# Minibinder substitutions against a DUF6457 domain

The target is a DUF6457 domain-containing protein from Micrococcaceae.

Target sequence: MTISDEEFQILNEWSQDLAQALQIPHLPIDHEVLLDLARKSADTITHAAAPVTAFLVGYAAGSRGPDASDSLASAADVASTLCDDHKKRHHTGE

Starting binder: SNDAKIVILALLTGYISYQAQHSPDYELEEERLETLIGILEDFLEEVKKQLEAEDGDGAEELKEQIAALKLLIGISQKDLAYVRAMKAAHSN

In silico complex, binder last:
Amino acid sequence: MTISDEEFQILNEWSQDLAQALQIPHLPIDHEVLLDLARKSADTITHAAAPVTAFLVGYAAGSRGPDASDSLASAADVASTLCDDHKKRHHTGE
Amino acid sequence: SNDAKIVILALLTGYISYQAQHSPDYELEEERLETLIGILEDFLEEVKKQLEAEDGDGAEELKEQIAALKLLIGISQKDLAYVRAMKAAHSN
């Protein structure tokens, strides 16, 4: 884990304020899942991949709309699997 | 941290980008994008000030953060232009 429990709480409150301001108050952001995925993509692919991956996860969640309770988790899981597949393709077997 | 905030903002930008391109509620999407761009621009200026004050090896990280914020702003500005065009085309 790269950030403290206090920082997670601050980010959660901040993101809830953002969601309210952006008029998407029902978007549940699991910050631990999101930040772990961002770090995984940066480590596996390149450092710049973290914001790109987060953007794509958000875009996928947007296609599912307000039933988003598992939407981010599902999109993050797909992205995590693709990172694993990318890692495998750069190992022996081809 | 700046990286954590940028990741959260990138996710929100992606969510709103899909909505902007597919929602028929052009007034709502215009408001969302204007708010998002304002937030992104304010944070971009904060990170630029951090870079100006940076004396050490942290400058490359700050430059990457600036590049990421500029990318998100550019996407959001393109989406806003689309929504405004659609709003004008559907105004009474």
């Amino acid at each position: 884990m790269t950030i403290s429990d206090e920082e997670f709480q601050i980010l959660n409150e901040w993101s809830q304020d953002l969601a309210q301001a952006l008029q998407i108050p029902h978007l549940p952001i699991d910050h631990e899942v999101l930040l772990d995925l961002a770090r995984k993509s940066a480590d596996t692919i390149t450092h710049a991949a973290a914001p790109v991956t987060a953007f794509l996860v958000g875009y996928a969640a947007g296609s599912r709309g307000p039933d988003a309770s598992d939407s981010l988790a599902s999109a993050a899981d797909v992205a995590s699997t693709l990172c694993d597949d990318h890692k495998k393709r750069h190992h022996t077997g081809e | 941290s700046n990286d954590a905030k940028i990741v959260i903002l990138a996710l929100l930008t992606g969510y709103i980008s899909y909505q902007a391109q597919h929602s028929p509620d052009y007034e709502l999407e215009e408001e969302r994008l204007e708010t998002l761009i304002g937030i992104l621009e304010d944070f971009l200026e904060e990170v630029k000030k951090q870079l100006e004050a940076e004396d050490g090896d942290g400058a490359e990280e700050l430059k990457e953060q600036i590049a990421a914020l500029k990318l998100l702003i550019g996407i959001s500005q393109k989406d806003l232009a689309y929504v405004r065009a659609m709003k004008a085309a559907h105004s009474n």

All structures and outcomes here are computed rather than measured, with changes in binding inferred from how a structure prediction model rates each variant's interface.

## Helix 1 and its neighbours

The first candidate makes Ala10→Gly in helix 1 of the starting binder, the initial parent, and ranks lower. The alanine methyl rests against target Pro51, Ala54 and Phe55, which glycine hardly reaches. Losing that small hydrophobic contact, along with some helix propensity, probably explains the drop, and Ala10 stays.

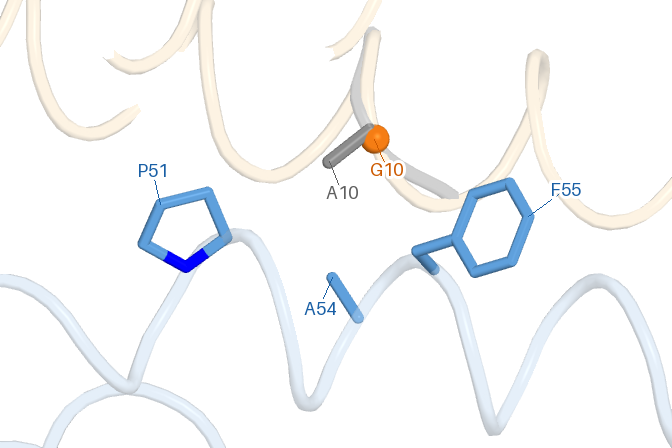
Ala10→Gly beside target Pro51, Ala54 and Phe55, with the old side chain in gray, the new in orange and target residues in blue. Only one of the repeated predictions is pictured each time, with dashes for its possible hydrogen bonds; some don't hold up in repeat predictions, and the text doesn't count them.

Ser1→His with Tyr18→Phe is predicted to be neutral, leaving the parent in place. At the binder's N-terminus, histidine loses the backbone hydrogen bond to target Glu7. Phe18, in helix 1, still lies against target Tyr59, Gly62 and Ser63, suggesting that the ring matters more than its hydroxyl.

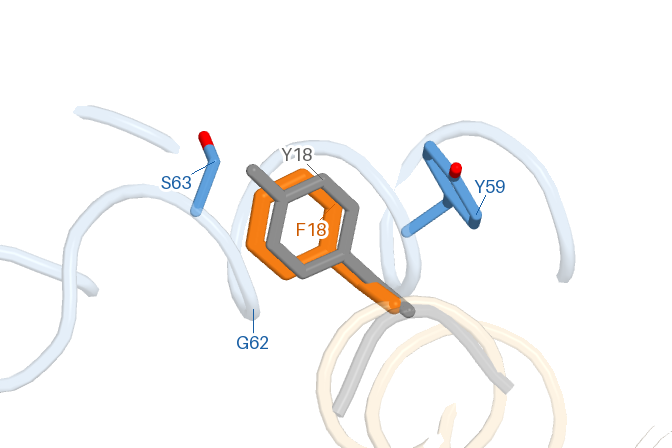
Tyr18→Phe with target Tyr59, Gly62 and Ser63.

Combining Gly14→Val in helix 1 with Glu64→Leu in helix 3 gives a far inferior candidate by the score, and it is dropped. The model cannot place this binder reliably. In the parent, Gly14 sits just off target Phe55, Gly58 and Tyr59, while Glu64 only grazes target His47. Crowding by the branched valine is plausible, but the two effects cannot be separated.

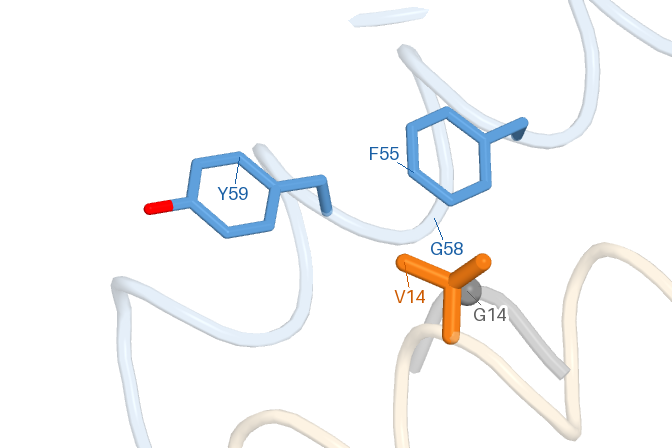
Gly14→Val with target Phe55, Gly58 and Tyr59.

With Leu11→Val in helix 1 and Arg32→Met in helix 2, the rank is about the same, and neither is kept. Valine retains target Leu34 and Leu72 and exchanges Ile29 for Ala54, so it stays in hydrophobic surroundings. Methionine replaces arginine's hydrogen bonds to the backbone of target Leu22 and Gln23 with a nonpolar contact to Leu22.

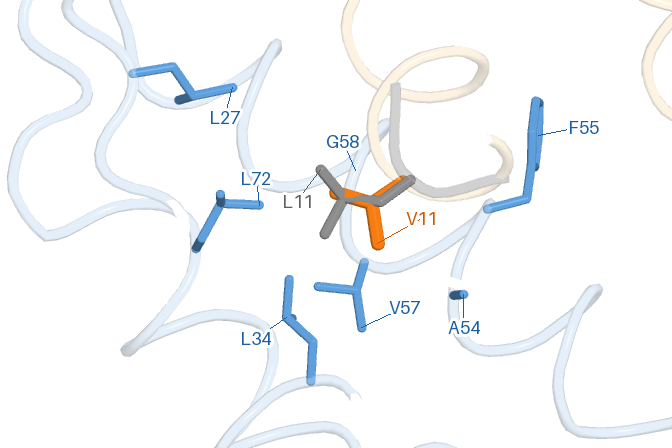
Leu11→Val among target residues including Leu34, Ala54 and Leu72.

Gly14→Met alone makes the binder far less likely to bind, by the model. Methionine does contact target Phe55, Gly58 and Tyr59, but binder Thr13 loses target Phe55, and binder Tyr15 loses both its packing and its backbone hydrogen bond with target Gly58. The side chain seems to wedge apart helices that need to sit close together. Glycine is retained.

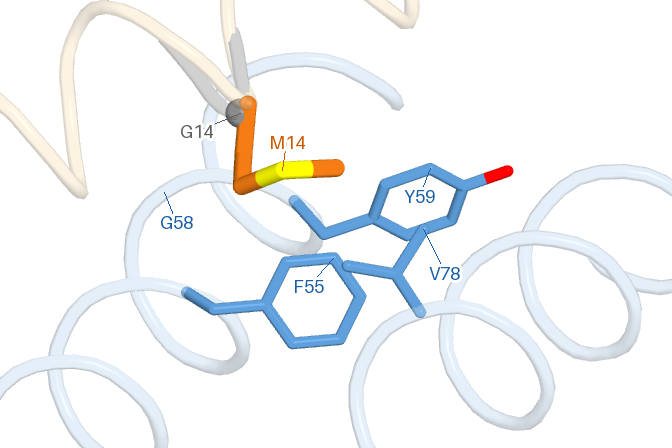
Gly14→Met near target Phe55, Gly58 and Tyr59, with the old binder overlaid on the new pose.

## The rim and the aromatic contacts

Ile16→Val in helix 1 plus Leu28→Glu in helix 2 leaves the modelled interface about as good as before, and the parent stands. Valine largely withdraws from target Leu22, and glutamate from target Gln23. Hydrogen bonds from binder Gln21 to target Tyr59 and from binder Glu31 to target Gln23 also disappear, so these contacts appear dispensable.

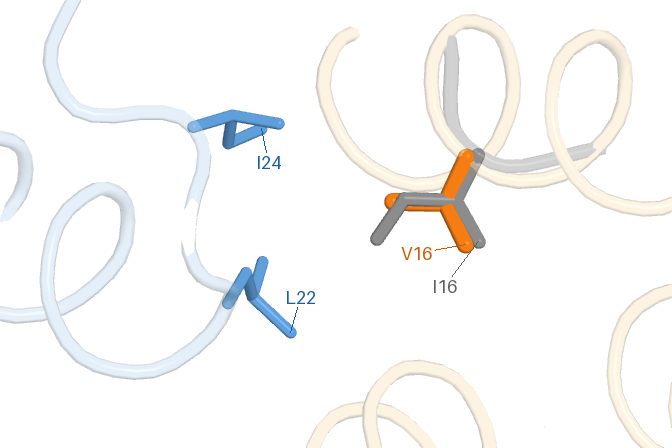
Ile16→Val with target Leu22 and Ile24.

Ser1→Lys is predicted to be neutral and is not adopted. The backbone hydrogen bond to target Glu7 goes, and lysine finds no lasting partner despite its complementary charge. A mobile chain end may be a poor place to hold a salt bridge.

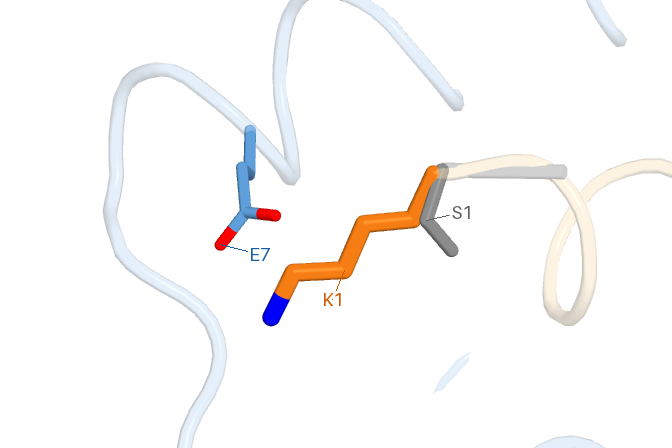
Ser1→Lys with target Glu7.

The candidate carrying Tyr15→Phe and Arg32→Lys ranks about level with the parent, which is kept. In helix 1, Phe15 preserves the contacts with target Ile24, Leu27, Gly58, Ala61 and Gly62, as well as the backbone hydrogen bond to Gly58. Lys32 fails to reproduce arginine's hydrogen bonds to target Leu22 and Gln23, at no evident cost.

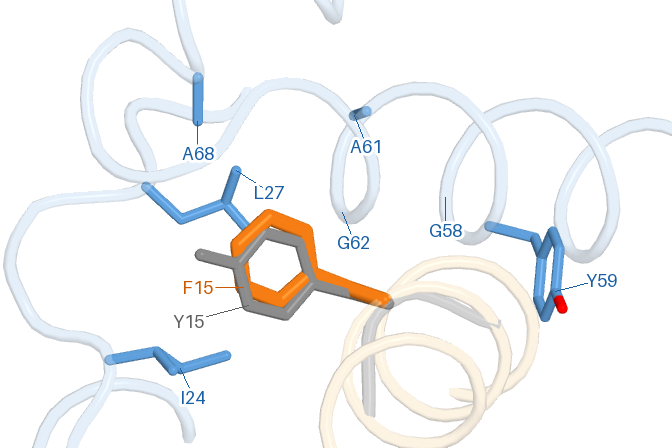
Tyr15→Phe among target residues including Ile24, Leu27, Gly58, Ala61 and Gly62.

In binder helix 3, Leu72→Phe makes no real difference by the score. Leucine scarcely reaches target Phe55, whereas the larger ring meets both Phe55 and Pro51. The chemistry suits this hydrophobic patch, but the extra contact does not raise the rank, and the parent is unchanged.

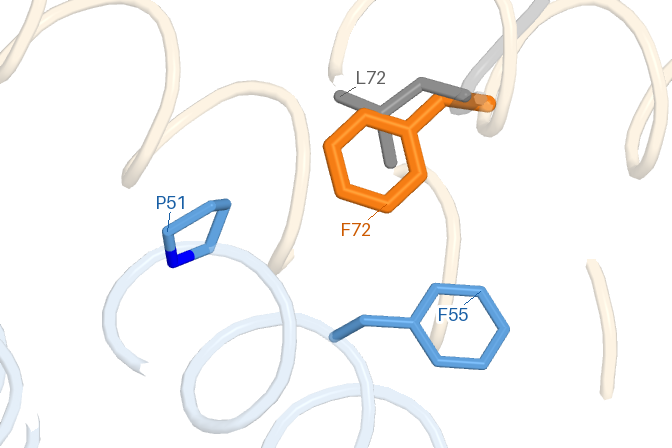
Binder Leu72→Phe with target Pro51 and Phe55.

When Lys5→Arg in helix 1 is paired with Leu36→Phe in helix 2, the modelled interface deteriorates, and both are discarded. Arg5 adds target Leu11 to the existing Trp14 contact, and Phe36 still touches target Leu22. However, binder Val7, Leu12 and Ala68 lose target Leu35, Leu22 and Pro51, respectively. The added bulk may shift the fit, though either substitution could be responsible.

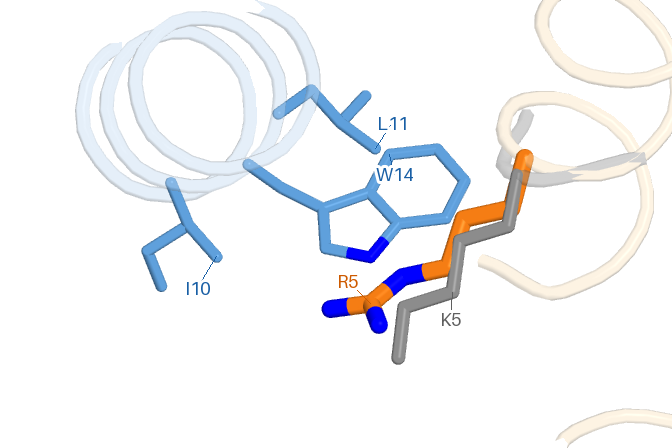
Lys5→Arg with target Ile10, Leu11 and Trp14.

Leu28→Arg neither raises nor lowers the rank appreciably, so leucine stays. Like glutamate earlier, arginine gives up most of the contact with target Gln23. Tolerance of either charge suggests that this helix 2 position contributes little.

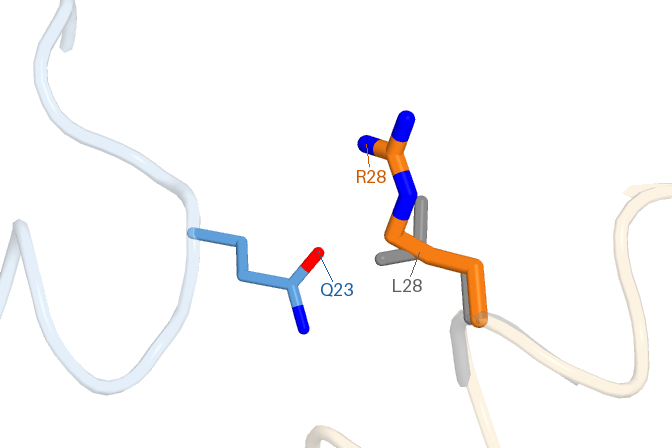
Leu28→Arg with target Gln23.

Ser1→Thr together with Tyr15→Met is predicted to be deleterious and is not carried forward. Threonine keeps the backbone hydrogen bond to target Glu7. Methionine holds on to target Leu27 and Gly58 but loses Ile24, Ala61 and Gly62. Since position 1 has tolerated other changes, the likelier cause is that a flexible chain covers this patch less well than a flat ring.

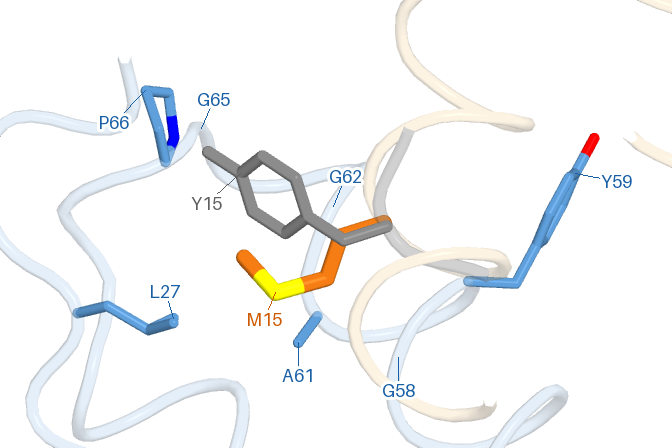
Tyr15→Met among target residues including Leu27, Gly58, Ala61 and Gly62.

A candidate with Arg32→Tyr and Glu64→Ile is inferior by the score, and the parent remains. Tyr32 lies against target Leu22 and Gln23 and hydrogen-bonds to the latter, while binder Leu28 and Glu31 lose their own contacts with Gln23. Ile64 only brushes target His47 and Ala48, so it may leave a hydrophobic group exposed. The contacts do not settle which substitution is at fault.

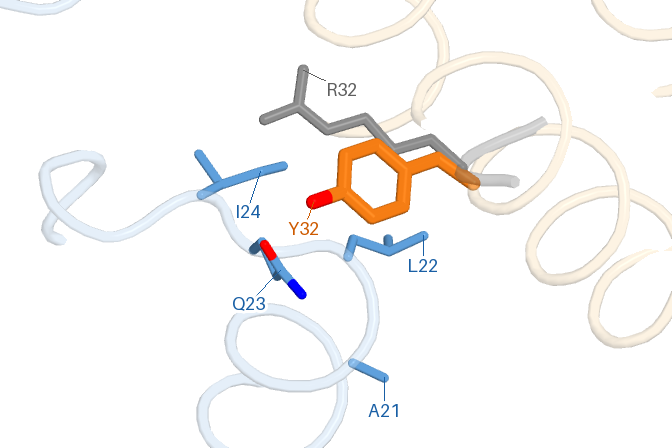
Arg32→Tyr with target Ala21, Leu22, Gln23 and Ile24.

## The first half of helix 1 and helix 3

Lys5→Gly with Gly14→Glu ranks far lower and is set aside. No dependable model of the complex emerges. Glycine removes the side chain that lay against target Trp14, and glutamate would force bulk and charge into the narrow gap by target Phe55, Gly58 and Tyr59. The latter fits the other results at position 14, although Gly5 may contribute.

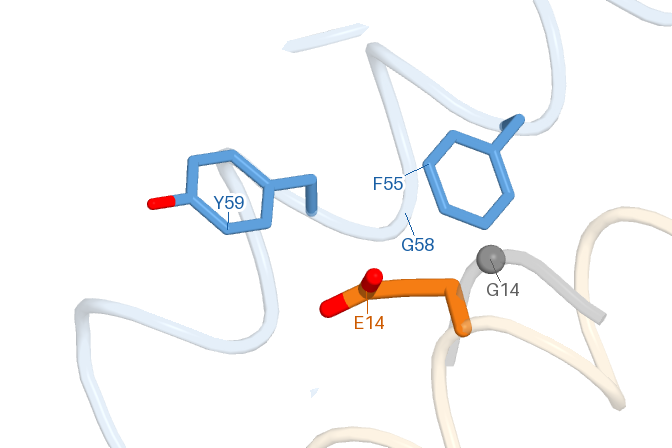
Gly14→Glu with target Phe55, Gly58 and Tyr59.

Binder substitutions Leu11→Tyr and Leu72→Phe yield a candidate that is more likely to bind, by the model, and it becomes the parent. Tyr11 keeps target Leu34 and Leu72, trades Ile29 for Leu27, Val57 and Gly58, and hydrogen-bonds to the backbone of target Pro28. Phe72 again meets target Pro51 and Phe55, while the bond from binder Ser1 to target Glu7 is lost.

Because Phe72 alone is neutral, the gain probably comes from Tyr11, either by itself or in concert with Phe72. Tyrosine can fill a hydrophobic pocket while offering a polar tip to the loop beside it.

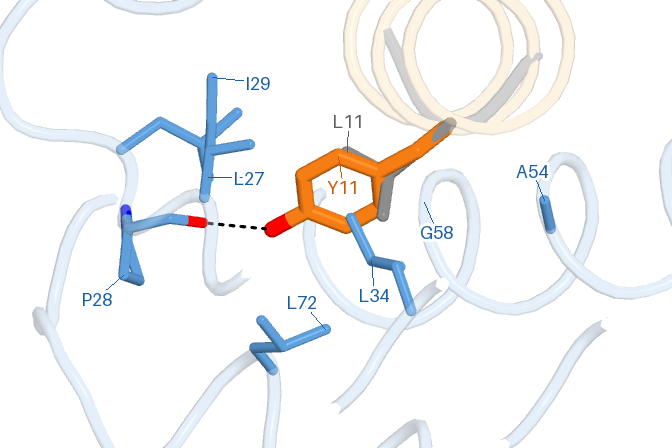
Binder Leu11→Tyr among target residues including Leu27, Pro28, Leu34, Gly58 and Leu72.

Lys5→Pro, made on this new parent, improves the modelled interface and is carried forward. Proline contacts target Trp14, as lysine did, and binder Arg32 gains packing against target Gln23. These small differences do not fully explain the result. Proline is often accommodated near the start of a helix, where it may stiffen the backbone and present a nonpolar ring to the tryptophan.

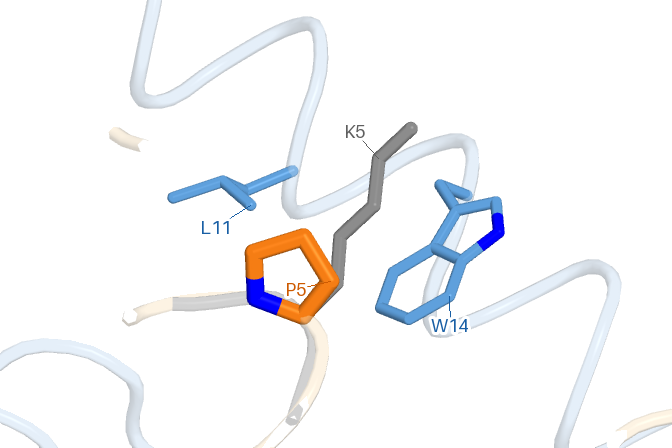
Lys5→Pro with target Leu11 and Trp14.

## Charged positions at the edges

Two charge reversals in helix 2, Glu27→Lys and Glu31→Arg, are predicted to be neutral together and are not kept. Position 27 has no persistent target contact with either residue. Arg31 loses glutamate's hydrogen bond to target Gln23, and binder Arg32 stops packing against that residue, again suggesting that little depends on this edge.

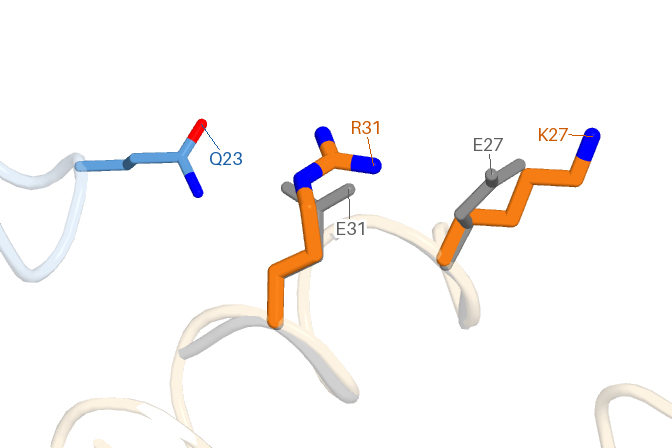
Glu27→Lys and Glu31→Arg with target Gln23.

Asp3→Glu, at the beginning of helix 1, ranks about the same as the parent, which is retained. Neither acid forms a stable contact with the target, so the extra methylene apparently has nothing to gain.

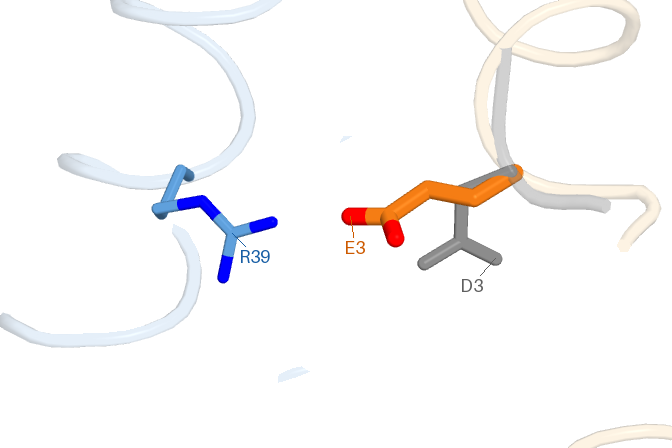
Asp3→Glu with target Arg39.

## What the target wants from a binder

The best design overall carries Lys5→Pro, Leu11→Tyr and Leu72→Phe. It ranks far higher than the starting binder, and the model is confident in its interface.

Final binder: SNDAPIVILAYLTGYISYQAQHSPDYELEEERLETLIGILEDFLEEVKKQLEAEDGDGAEELKEQIAALKLFIGISQKDLAYVRAMKAAHSN

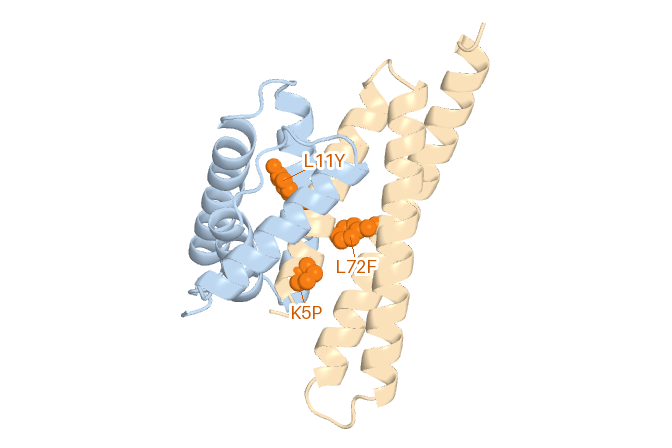
The final complex, with the target in pale blue, the binder in pale orange and side chains that differ from the start as orange spheres.

The predictions favor a closely seated, largely hydrophobic helix 1. On the binder, they prefer proline at position 5 against target Trp14, alanine over glycine at 10, and tyrosine at 11 to reach the backbone of target Pro28. Position 14 does best as glycine, leaving room for the target helix around Gly58. Position 15 appears to need an aromatic ring, and either tyrosine or phenylalanine serves there and at 18.

Helices 2 and 3 flank this core. Binder Thr35, Leu36 and Ile39 cover target Leu22, while binder Ala68, Phe72 and Ile75 cover the patch formed by target Pro51 and Phe55. Binder positions 1, 3, 27, 28 and 31 tolerate the polar or charged replacements tried, without predicted benefit.

Above all, the predictions argue against a side chain at binder position 14. Methionine at 15, the Arg5 and Phe36 pair, and hydrophobic residues at 64 also occur only in lower-ranked candidates, though none is tested alone. Added contacts are not enough in themselves: the model favors side chains that fit the available space while keeping helix 1 close to the target.